We begin with a 92-residue minibinder set against a DUF3577 domain-containing protein from Burkholderiales. Nothing here was measured: every structure and every effect on binding was computed.

The target: MAQANTPKYFDAHLRGLGYVRRVREVKPKKGAPFLSCSISIFHGEAQEGSADSLTWLNCDVKIVGKEAIKVMSEKLQEAANDSNRKVLASVTIGDPYIDTYKITSGTRAGQTGVVLKGRLLKIHMAKVDGVMVYQYVEPEASAEGVRTGTDDN

The starting design: GIEIKVKVKKKGKNKLQQIFEIDDGENEYKIIYTYDFKNLEKYTDEEIEEIFKELAKVIIEYIKKNFNYSKIDEEELDEFDKKVEKVKKKYE

Modelled complex:
């Protein structure tokens, strides 16, 4: 028999390091408002002394983790929405899926762009312009005494 | 269509904020852009308003071209940033 307590979301996660941009409030016509953002997650082999060797995954996520929402809105949003500043964050994204779109400008205009969509569950650390502004600390079990089960959804 | 409302706010001595409220028929979006401008205090409120109108025009045109607001390529974001910087440098 299949297990009776199937989770609401499947356990596909992406953990990575990237730049956060375009933090925005979204209010659907039906449903509660939420925060979303873009994250450019680095991938490939990093080589000492060359940022040009890095490539990234283009992600656009709904921010759902309770602490992630608080950190984003209170510490990161202003810098993330400033073209002269950089917000670097280590994150966990759940329920990732691939979507596509038409690129409308730049050297790749007319080509198909790819975006990874998902749910931002957790920010492990964040830096603004190279300065640490947040580090996740695991709560002790007694500090979460009223919570049972997972909170990554 | 896409409807866009723009508000501007002076934040401190050298910062300006533009608040974009975007309605694409399915969702309302709110995004706040913050800009550091050198020597912003040298401008009158009227001059600052004209700077904001020029910035808003660039940003609105870009948003309308990329009306699927959740699906923007990194190169398109970099191009947007460059256009915003060009306006900022004109008044810095």
């Amino acid at each position: 028999m299949a297990q009776a307590n199937t989770p609401k979301y499947f356990d596909a996660h992406l953990r990575g390091l990237g730049y956060v941009r375009r933090v925005r409030e979204v209010k659907p016509k039906k449903g509660a408002p939420f925060l979303s953002c873009s994250i450019s997650i680095f991938h490939g082999e990093a080589q000492e002394g060359s940022a040009d060797s890095l490539t990234w995954l283009n992600c656009d996520v709904k921010i759902v983790g309770k602490e992630a929402i608080k950190v984003m809105s209170e510490k990161l949003q202003e810098a993330a929405n400033d073209s002269n500043r950089k917000v670097l964050a280590s994150v966990t994204i759940g329920d990732p899926y691939i979507d596509t779109y038409k690129i409308t400008s730049g050297t790749r205009a007319g080509q198909t762009g790819v975006v990874l969509k998902g749910r931002l569950l957790k920010i492990h650390m964040a830096k603004v312009d190279g300065v640490m502004v947040y580090q996740y600390v695991e709560p002790e079990a007694s500090a979460e005494g009223v919570r049972t089960g997972t909170d990554d959804n | 269509g896409i409807e866009i409302k723009v508000k501007v706010k002076k934040k401190g001595k050298n910062k300006l904020q533009q608040i974009f409220e975007i309605d694409d028929g399915e969702n309302e979006y709110k995004i706040i852009y913050t800009y550091d401008f050198k020597n912003l205090e040298k401008y009158t409120d009227e001059e600052i308003e004209e700077i904001f109108k020029e910035l808003a025009k660039v940003i609105i045109e870009y948003i309308k071209k990329n009306f699927n607001y959740s699906k923007i390529d990194e190169e398109e974001l970099d191009e947007f940033d460059k256009k915003v910087e060009k306006v900022k440098k004109k008044y810095e």

In the starting model, the binder's third strand paired backbone to backbone with the target's Glu25 and Lys27, while its Ile31 rested against the target's Arg22, Arg24 and Asn81. A binder loop, from Tyr69 to Asp73, reached across to the target's Asp99 and Tyr101. Then came the binder's second helix, where Leu77 leaned on the target's Arg22, and Asp78 and Asp81 formed salt bridges with its Arg21.

In each round, a script changed the best design so far, which we'll call the incumbent.

## Round 1: I31Y

I31Y left predicted binding about the same. On the third strand, tyrosine still lay against the target's Arg22 and Arg24 but gave up Asn81, which the binder's Tyr33 picked up. The larger ring seemed to fit without adding anything, so isoleucine stayed.

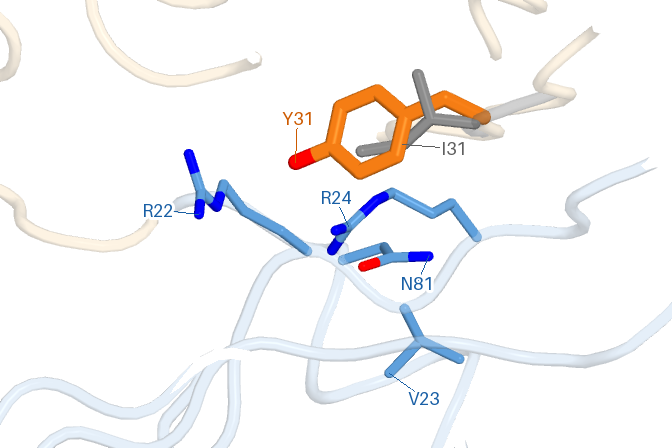
I31Y, with the old side chain gray, the new one orange, and the target's Arg22, Val23, Arg24 and Asn81 blue. Here and below, any dashes link polar atoms that lie close in one sampled model; the text counts only contacts that most of the models share.

## Round 2: Q17E/K30N/E76A/L77K

Q17E/K30N/E76A/L77K was predicted to bind worse. Beforehand, the binder's Lys30 had paired with the target's Glu25, Glu76 had hydrogen-bonded to its Thr104, and Leu77 had touched its Arg22. The variant could not be placed reliably, so we can't say which contacts survived or which change mattered.

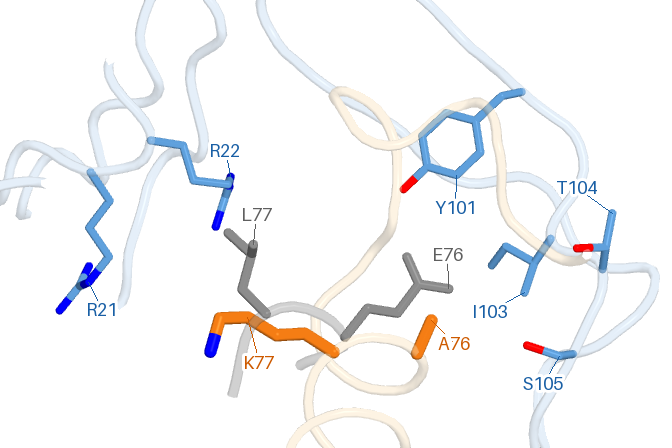
E76A and L77K near the target's Arg21, Arg22, Ile103, Thr104 and Ser105.

## Round 3: E50K

With E50K, the modelled interaction held steady. Neither side chain at this first-helix position kept contact with the target, which probably explains why reversing the charge mattered so little. The starting design remained the incumbent.

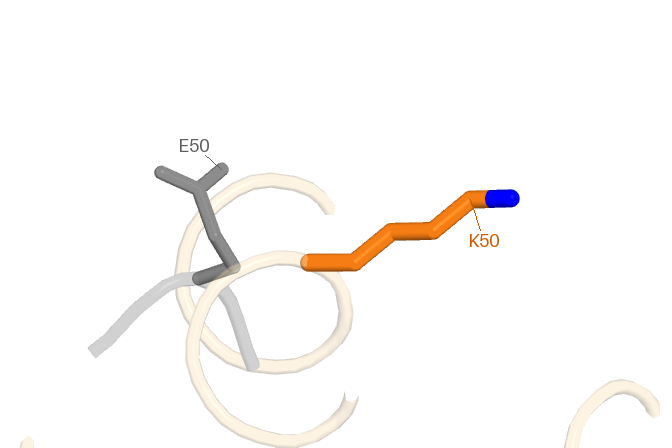
E50K, with no target residue close enough to draw.

## Round 4: K11H/D23Q/E75D/E79Q

K11H/D23Q/E75D/E79Q brought a predicted loss. The binder's Lys11 and Asp23 had formed salt bridges with the target's Glu78 and Lys29, and Glu75 had held the target loop around Thr107. Disturbing those pairings may have hurt, but no trustworthy pose emerged to show it.

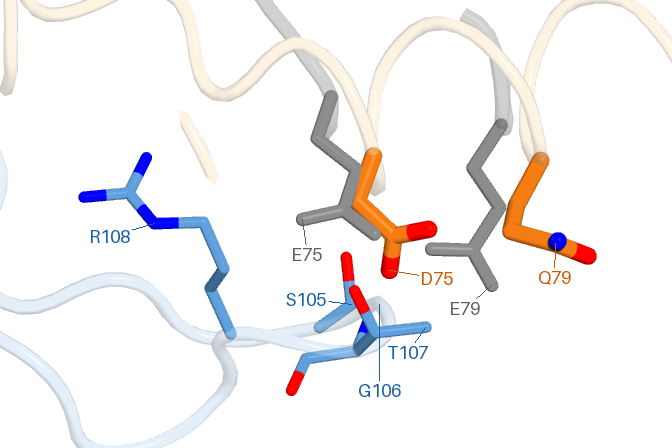
E75D and E79Q, laid onto the earlier pose, beside the target's Ser105 to Arg108.

## Round 5: F67E

F67E was predicted to bind better and became the incumbent. Neither residue at this loop position touched the target steadily. Elsewhere, the binder's Gly25 replaced Glu26 in hydrogen-bonding to the target's Lys29, and the salt bridges from binder Lys11 and Asp23 disappeared. These contacts don't explain the gain.

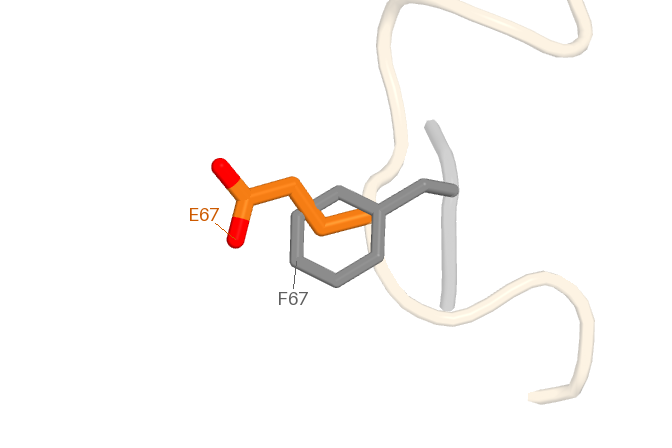
F67E, with no target residue within drawing range.

## Round 6: E76Y

E76Y made no real difference to predicted binding and was set aside. On the second helix, glutamate had hydrogen-bonded to the target's Thr104 and the backbone of Ser105, whereas tyrosine found no lasting partner. Those bonds, tidy as they looked, were apparently dispensable.

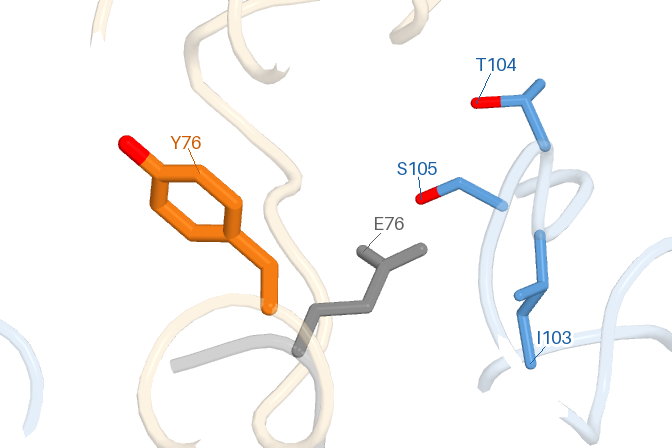
E76Y beside the target's Ile103, Thr104 and Ser105.

## Round 7: D36T

D36T gave a predicted gain and was carried forward. On the third strand, aspartate had sat close to the target's Asp82, negative against negative. Threonine instead hydrogen-bonded to Asp82 and added a backbone hydrogen bond with the target's Asn84, while the binder's Lys11 recovered its salt bridge. The likely benefit was trading repulsion for a neutral, polar partner.

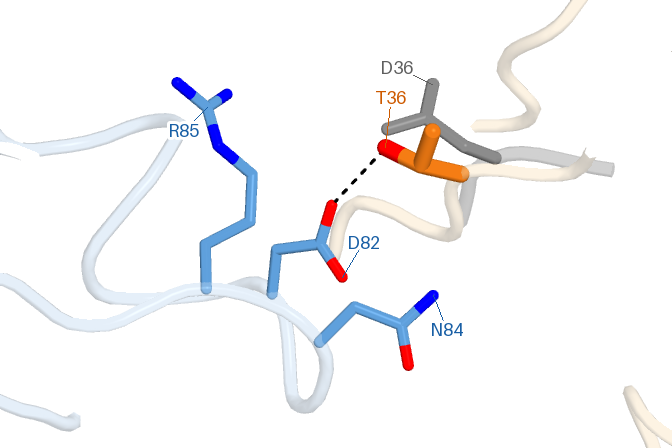
D36T with the target's Asp82, Asn84 and Arg85.

## Round 8: K30R

After K30R, predicted binding was essentially unchanged, and lysine stayed. Arginine preserved the strand's backbone pairing with the target's Glu25, as we might expect from another long, positive side chain. Some contacts from the binder's Glu75 and Glu76 fell away at no evident cost.

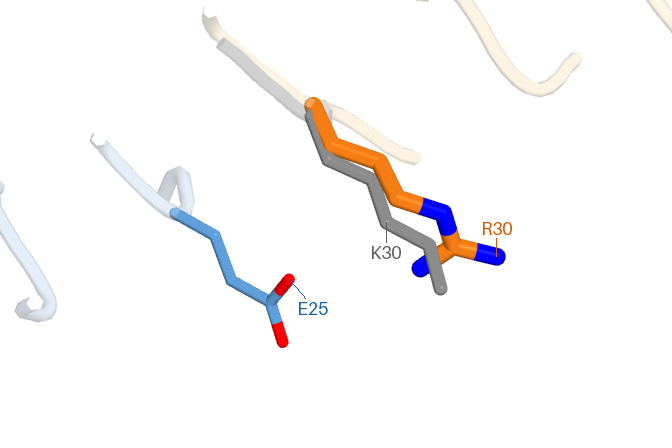
K30R opposite the target's Glu25.

## Round 9: E28Y

E28Y was predicted to bind more weakly. This third-strand position kept its backbone bond with the target's Lys27, and the ring even added packing there. The contacts offer no clear cause, though a negative charge may suit this lysine-bearing stretch of the target better.

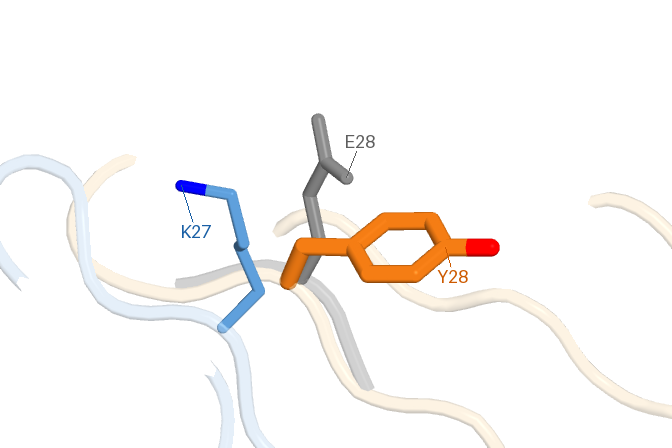
E28Y against the target's Lys27.

## Round 10: A56L

A56L had no appreciable effect on predicted binding. Like alanine, leucine on the first helix made no sustained target contact. A hydrogen bond appeared between the binder's Gln17 and the target's Glu78, but the incumbent stood.

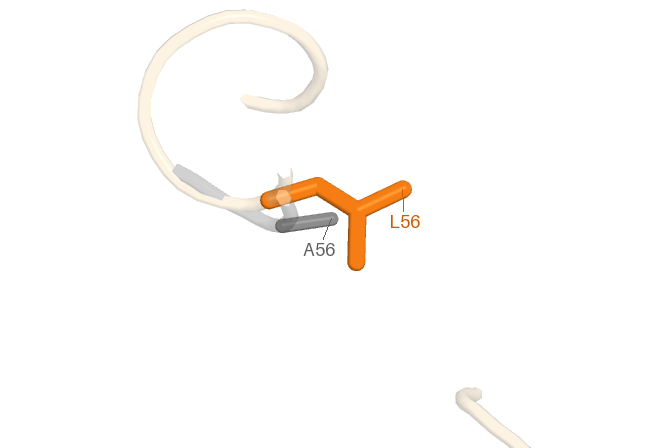
A56L, with no target residue near enough to show.

## Round 11: L77K

With L77K, the modelled interaction got weaker. Leucine on the second helix had nestled against the target's Arg21 and Arg22. Lysine put a positive charge beside Arg21, and the binder's Asp78 lost its salt bridge to that arginine. Arginine has a greasy stem as well as a charged tip, so leucine plausibly suited the stem while lysine repelled the tip.

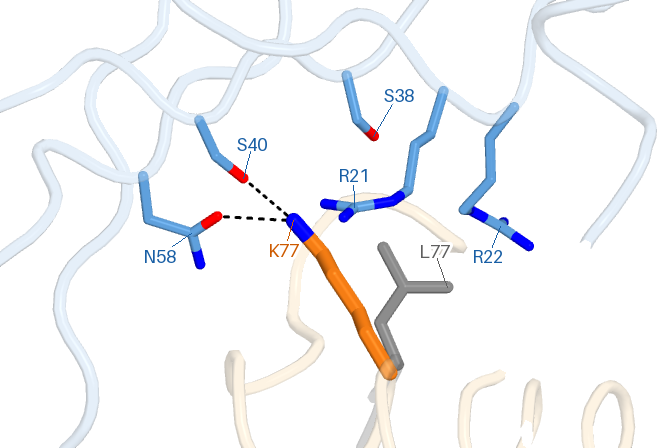
L77K among the target's Arg21, Arg22, Ser38, Ser40 and Asn58.

## Round 12: E26W/I31S/K71T/L77H

E26W/I31S/K71T/L77H produced a large predicted loss. The binder's Ser31 only grazed the target's Arg24, where isoleucine had packed broadly. Thr71 exchanged a salt bridge with the target's Asp99 for a hydrogen bond to its Lys117. Meanwhile, His77 retained leucine's partners, and Trp26 gained a backbone bond with the target's Lys29. Lost packing and charge pairing are reasonable suspects, but neither was isolated.

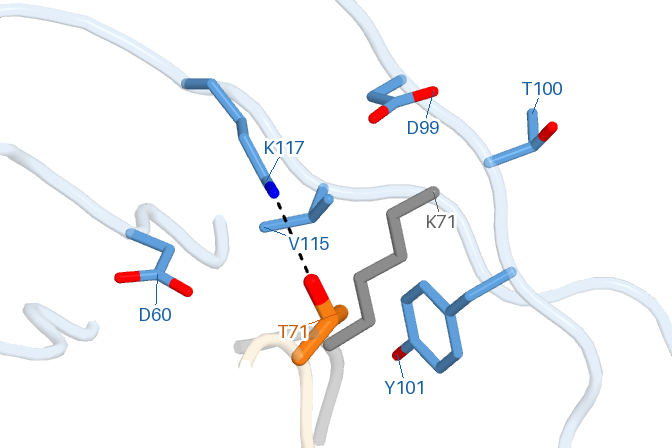
K71T near the target's Asp99, Tyr101, Val115 and Lys117.

## Round 13: E85M

E85M was predicted to bind more tightly and took over as the incumbent. On the second helix, glutamate had hydrogen-bonded to the target's Ser83 and touched Asn84. Methionine lay against both, while the binder's Asp81 supplied a hydrogen bond to Ser83. A flexible, uncharged side chain may have covered this loop better while a neighbour met its polar needs.

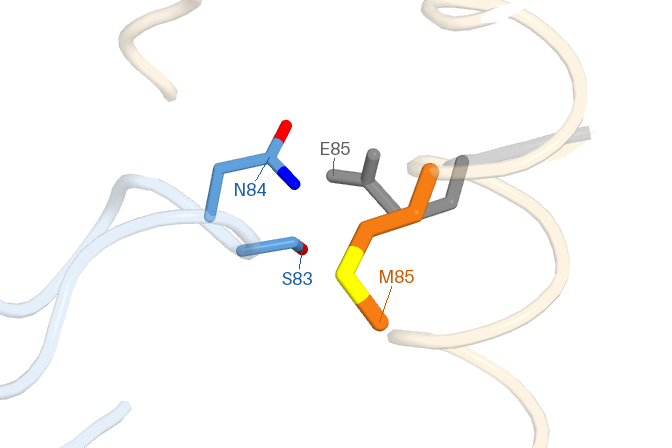
E85M beside the target's Ser83 and Asn84.

## Round 14: N27D/I63L/I72T/E75D

Predicted binding was far weaker for N27D/I63L/I72T/E75D. Binder positions 27 and 72 lost their packing against the target's Val26 and Arg22, respectively, and the shorter Asp75 lost the salt bridge to its Arg108. Position 63 had no stable contact either way. The whole binder shifted, and no single change can take the blame.

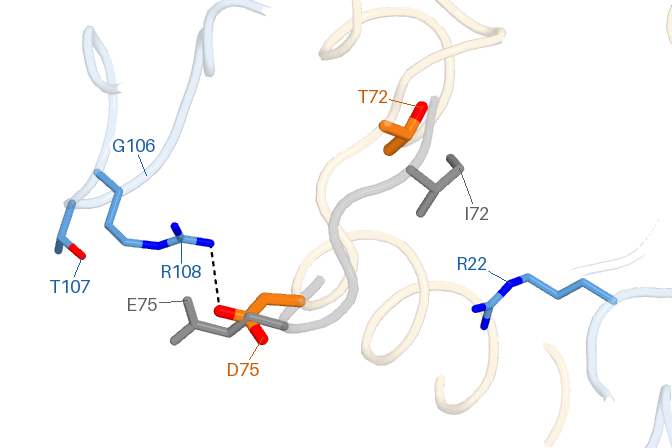
I72T and E75D with the target's Arg22, Gly106, Thr107 and Arg108.

## Round 15: K30I

K30I was predicted to bind far worse. The third strand slid out of register: position 30 now paired with the target's Lys27, leaving Glu25 to the binder's Ile32. The binder's Lys11 and Lys15 also lost their salt bridges to the target's Glu78. Since arginine had been tolerated, a long, positive side chain may help set the register, even though the visible bond ran through the backbone.

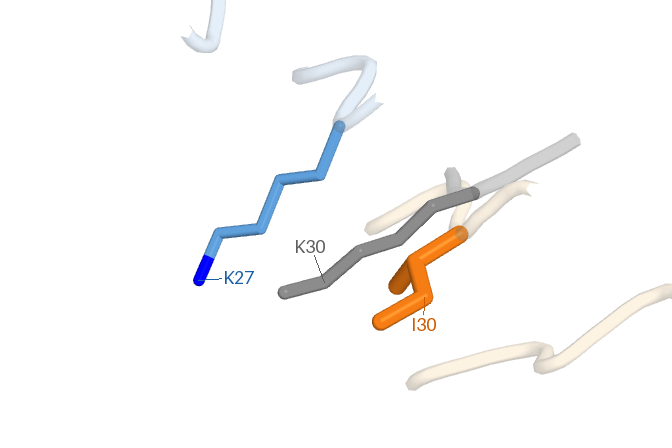
K30I by the target's Lys27, with the old binder laid onto the new pose.

## Round 16: L77A

L77A led to a large predicted loss. Alanine still touched the target's Arg22 but no longer reached Arg21, and the binder moved, again breaking its salt bridges to the target's Glu78. No charge had been added this time, which suggests that leucine's bulk itself helped seat the helix.

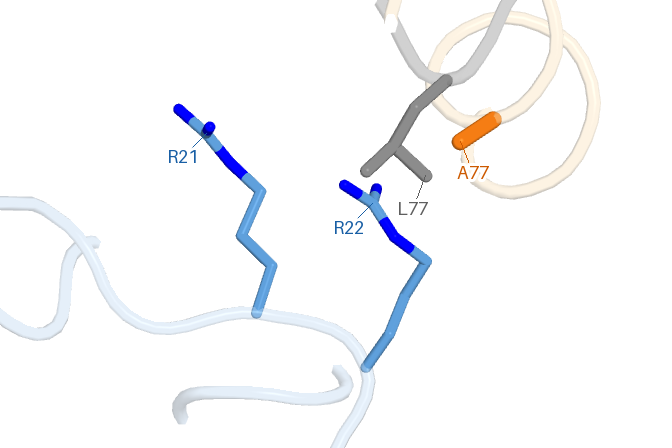
L77A against the target's Arg21 and Arg22.

## Round 17: Q17N/K30M/K65N/Y91F

The modelled interaction got much weaker with Q17N/K30M/K65N/Y91F. The binder's Asn17 lost glutamine's hydrogen bond to the target's Glu78, Asn65 gained one to its Thr104, and position 91 remained without a steady partner. Met30 paired with the target's Lys27 in a shifted pose. That echo of K30I points toward position 30, though the other changes may have contributed.

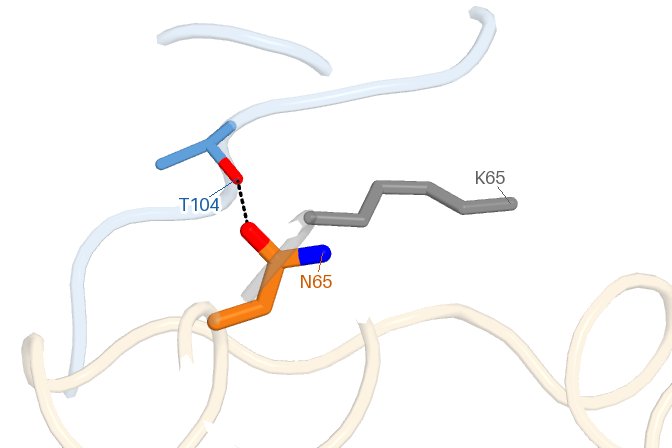
K65N by the target's Thr104, with the old binder laid onto the new pose.

## Round 18: Y43K/E50K/I72V/E74L

Predicted binding was stronger with Y43K/E50K/I72V/E74L, and the set was kept. The binder's Leu74 gave up glutamate's hydrogen bond to the target's Ser40 and packed against Asn58 as well as Trp56. In the binder loop, Val72 stayed on the target's Arg22 and added a backbone hydrogen bond with Asn58. Neither new lysine held the target, and E50K alone had earlier been neutral. A better nonpolar fit around positions 72 and 74 is plausible, but the credit can't be divided.

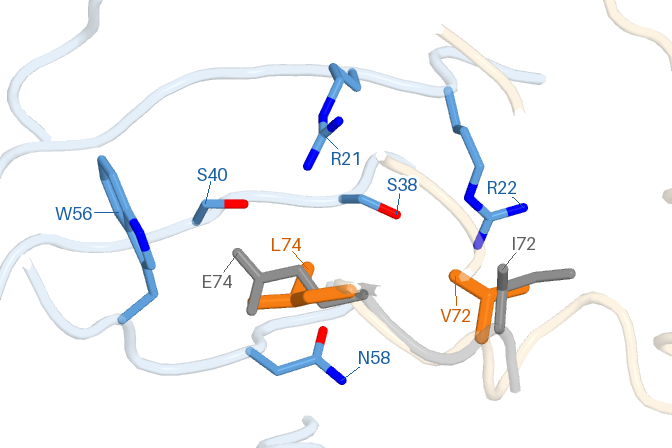
E74L and I72V near the target's Arg22, Ser40, Trp56 and Asn58.

## What this target wants

That variant was the overall best. It carried D36T/Y43K/E50K/F67E/I72V/E74L/E85M and was predicted to bind far better than the start, with a confidently modelled interface.

The final design: GIEIKVKVKKKGKNKLQQIFEIDDGENEYKIIYTYTFKNLEKKTDEEIEKIFKELAKVIIEYIKKNENYSKVDLEELDEFDKKVMKVKKKYE

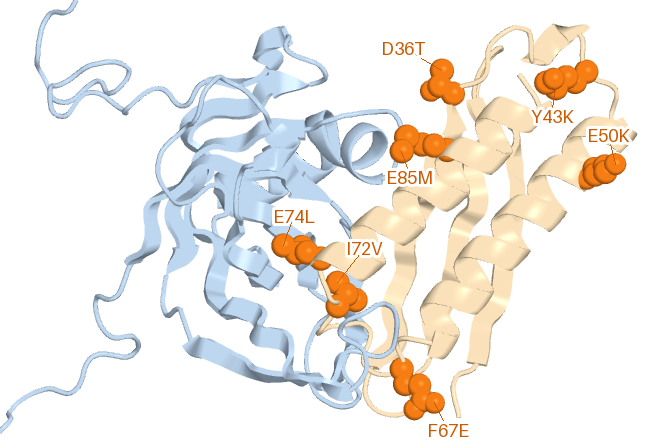
The whole final complex, target pale blue and binder pale orange, with side chains that differ from the start as orange spheres.

So what did the predictions favor? First, a binder strand held in register with the target's Glu25 and Lys27, with glutamate at 28, lysine or arginine at 30, and a bulky residue at 31. Second, leucine at binder position 77 against the target's Arg21 and Arg22, with the binder's Asp78 and Asp81 answering the charge of Arg21. Third, uncharged partners for the target loop from Asp82 to Asn84: threonine at 36 and methionine at 85. Valine at 72 and leucine at 74 were favored only as part of a group, and glutamate at 67 for reasons the contacts didn't reveal.

The predictions argued against aspartate facing the target's Asp82 and, on the binder, against tyrosine at 28 and lysine at 77. The costliest single changes were isoleucine at 30 and alanine at 77, each of which moved the whole binder in the model.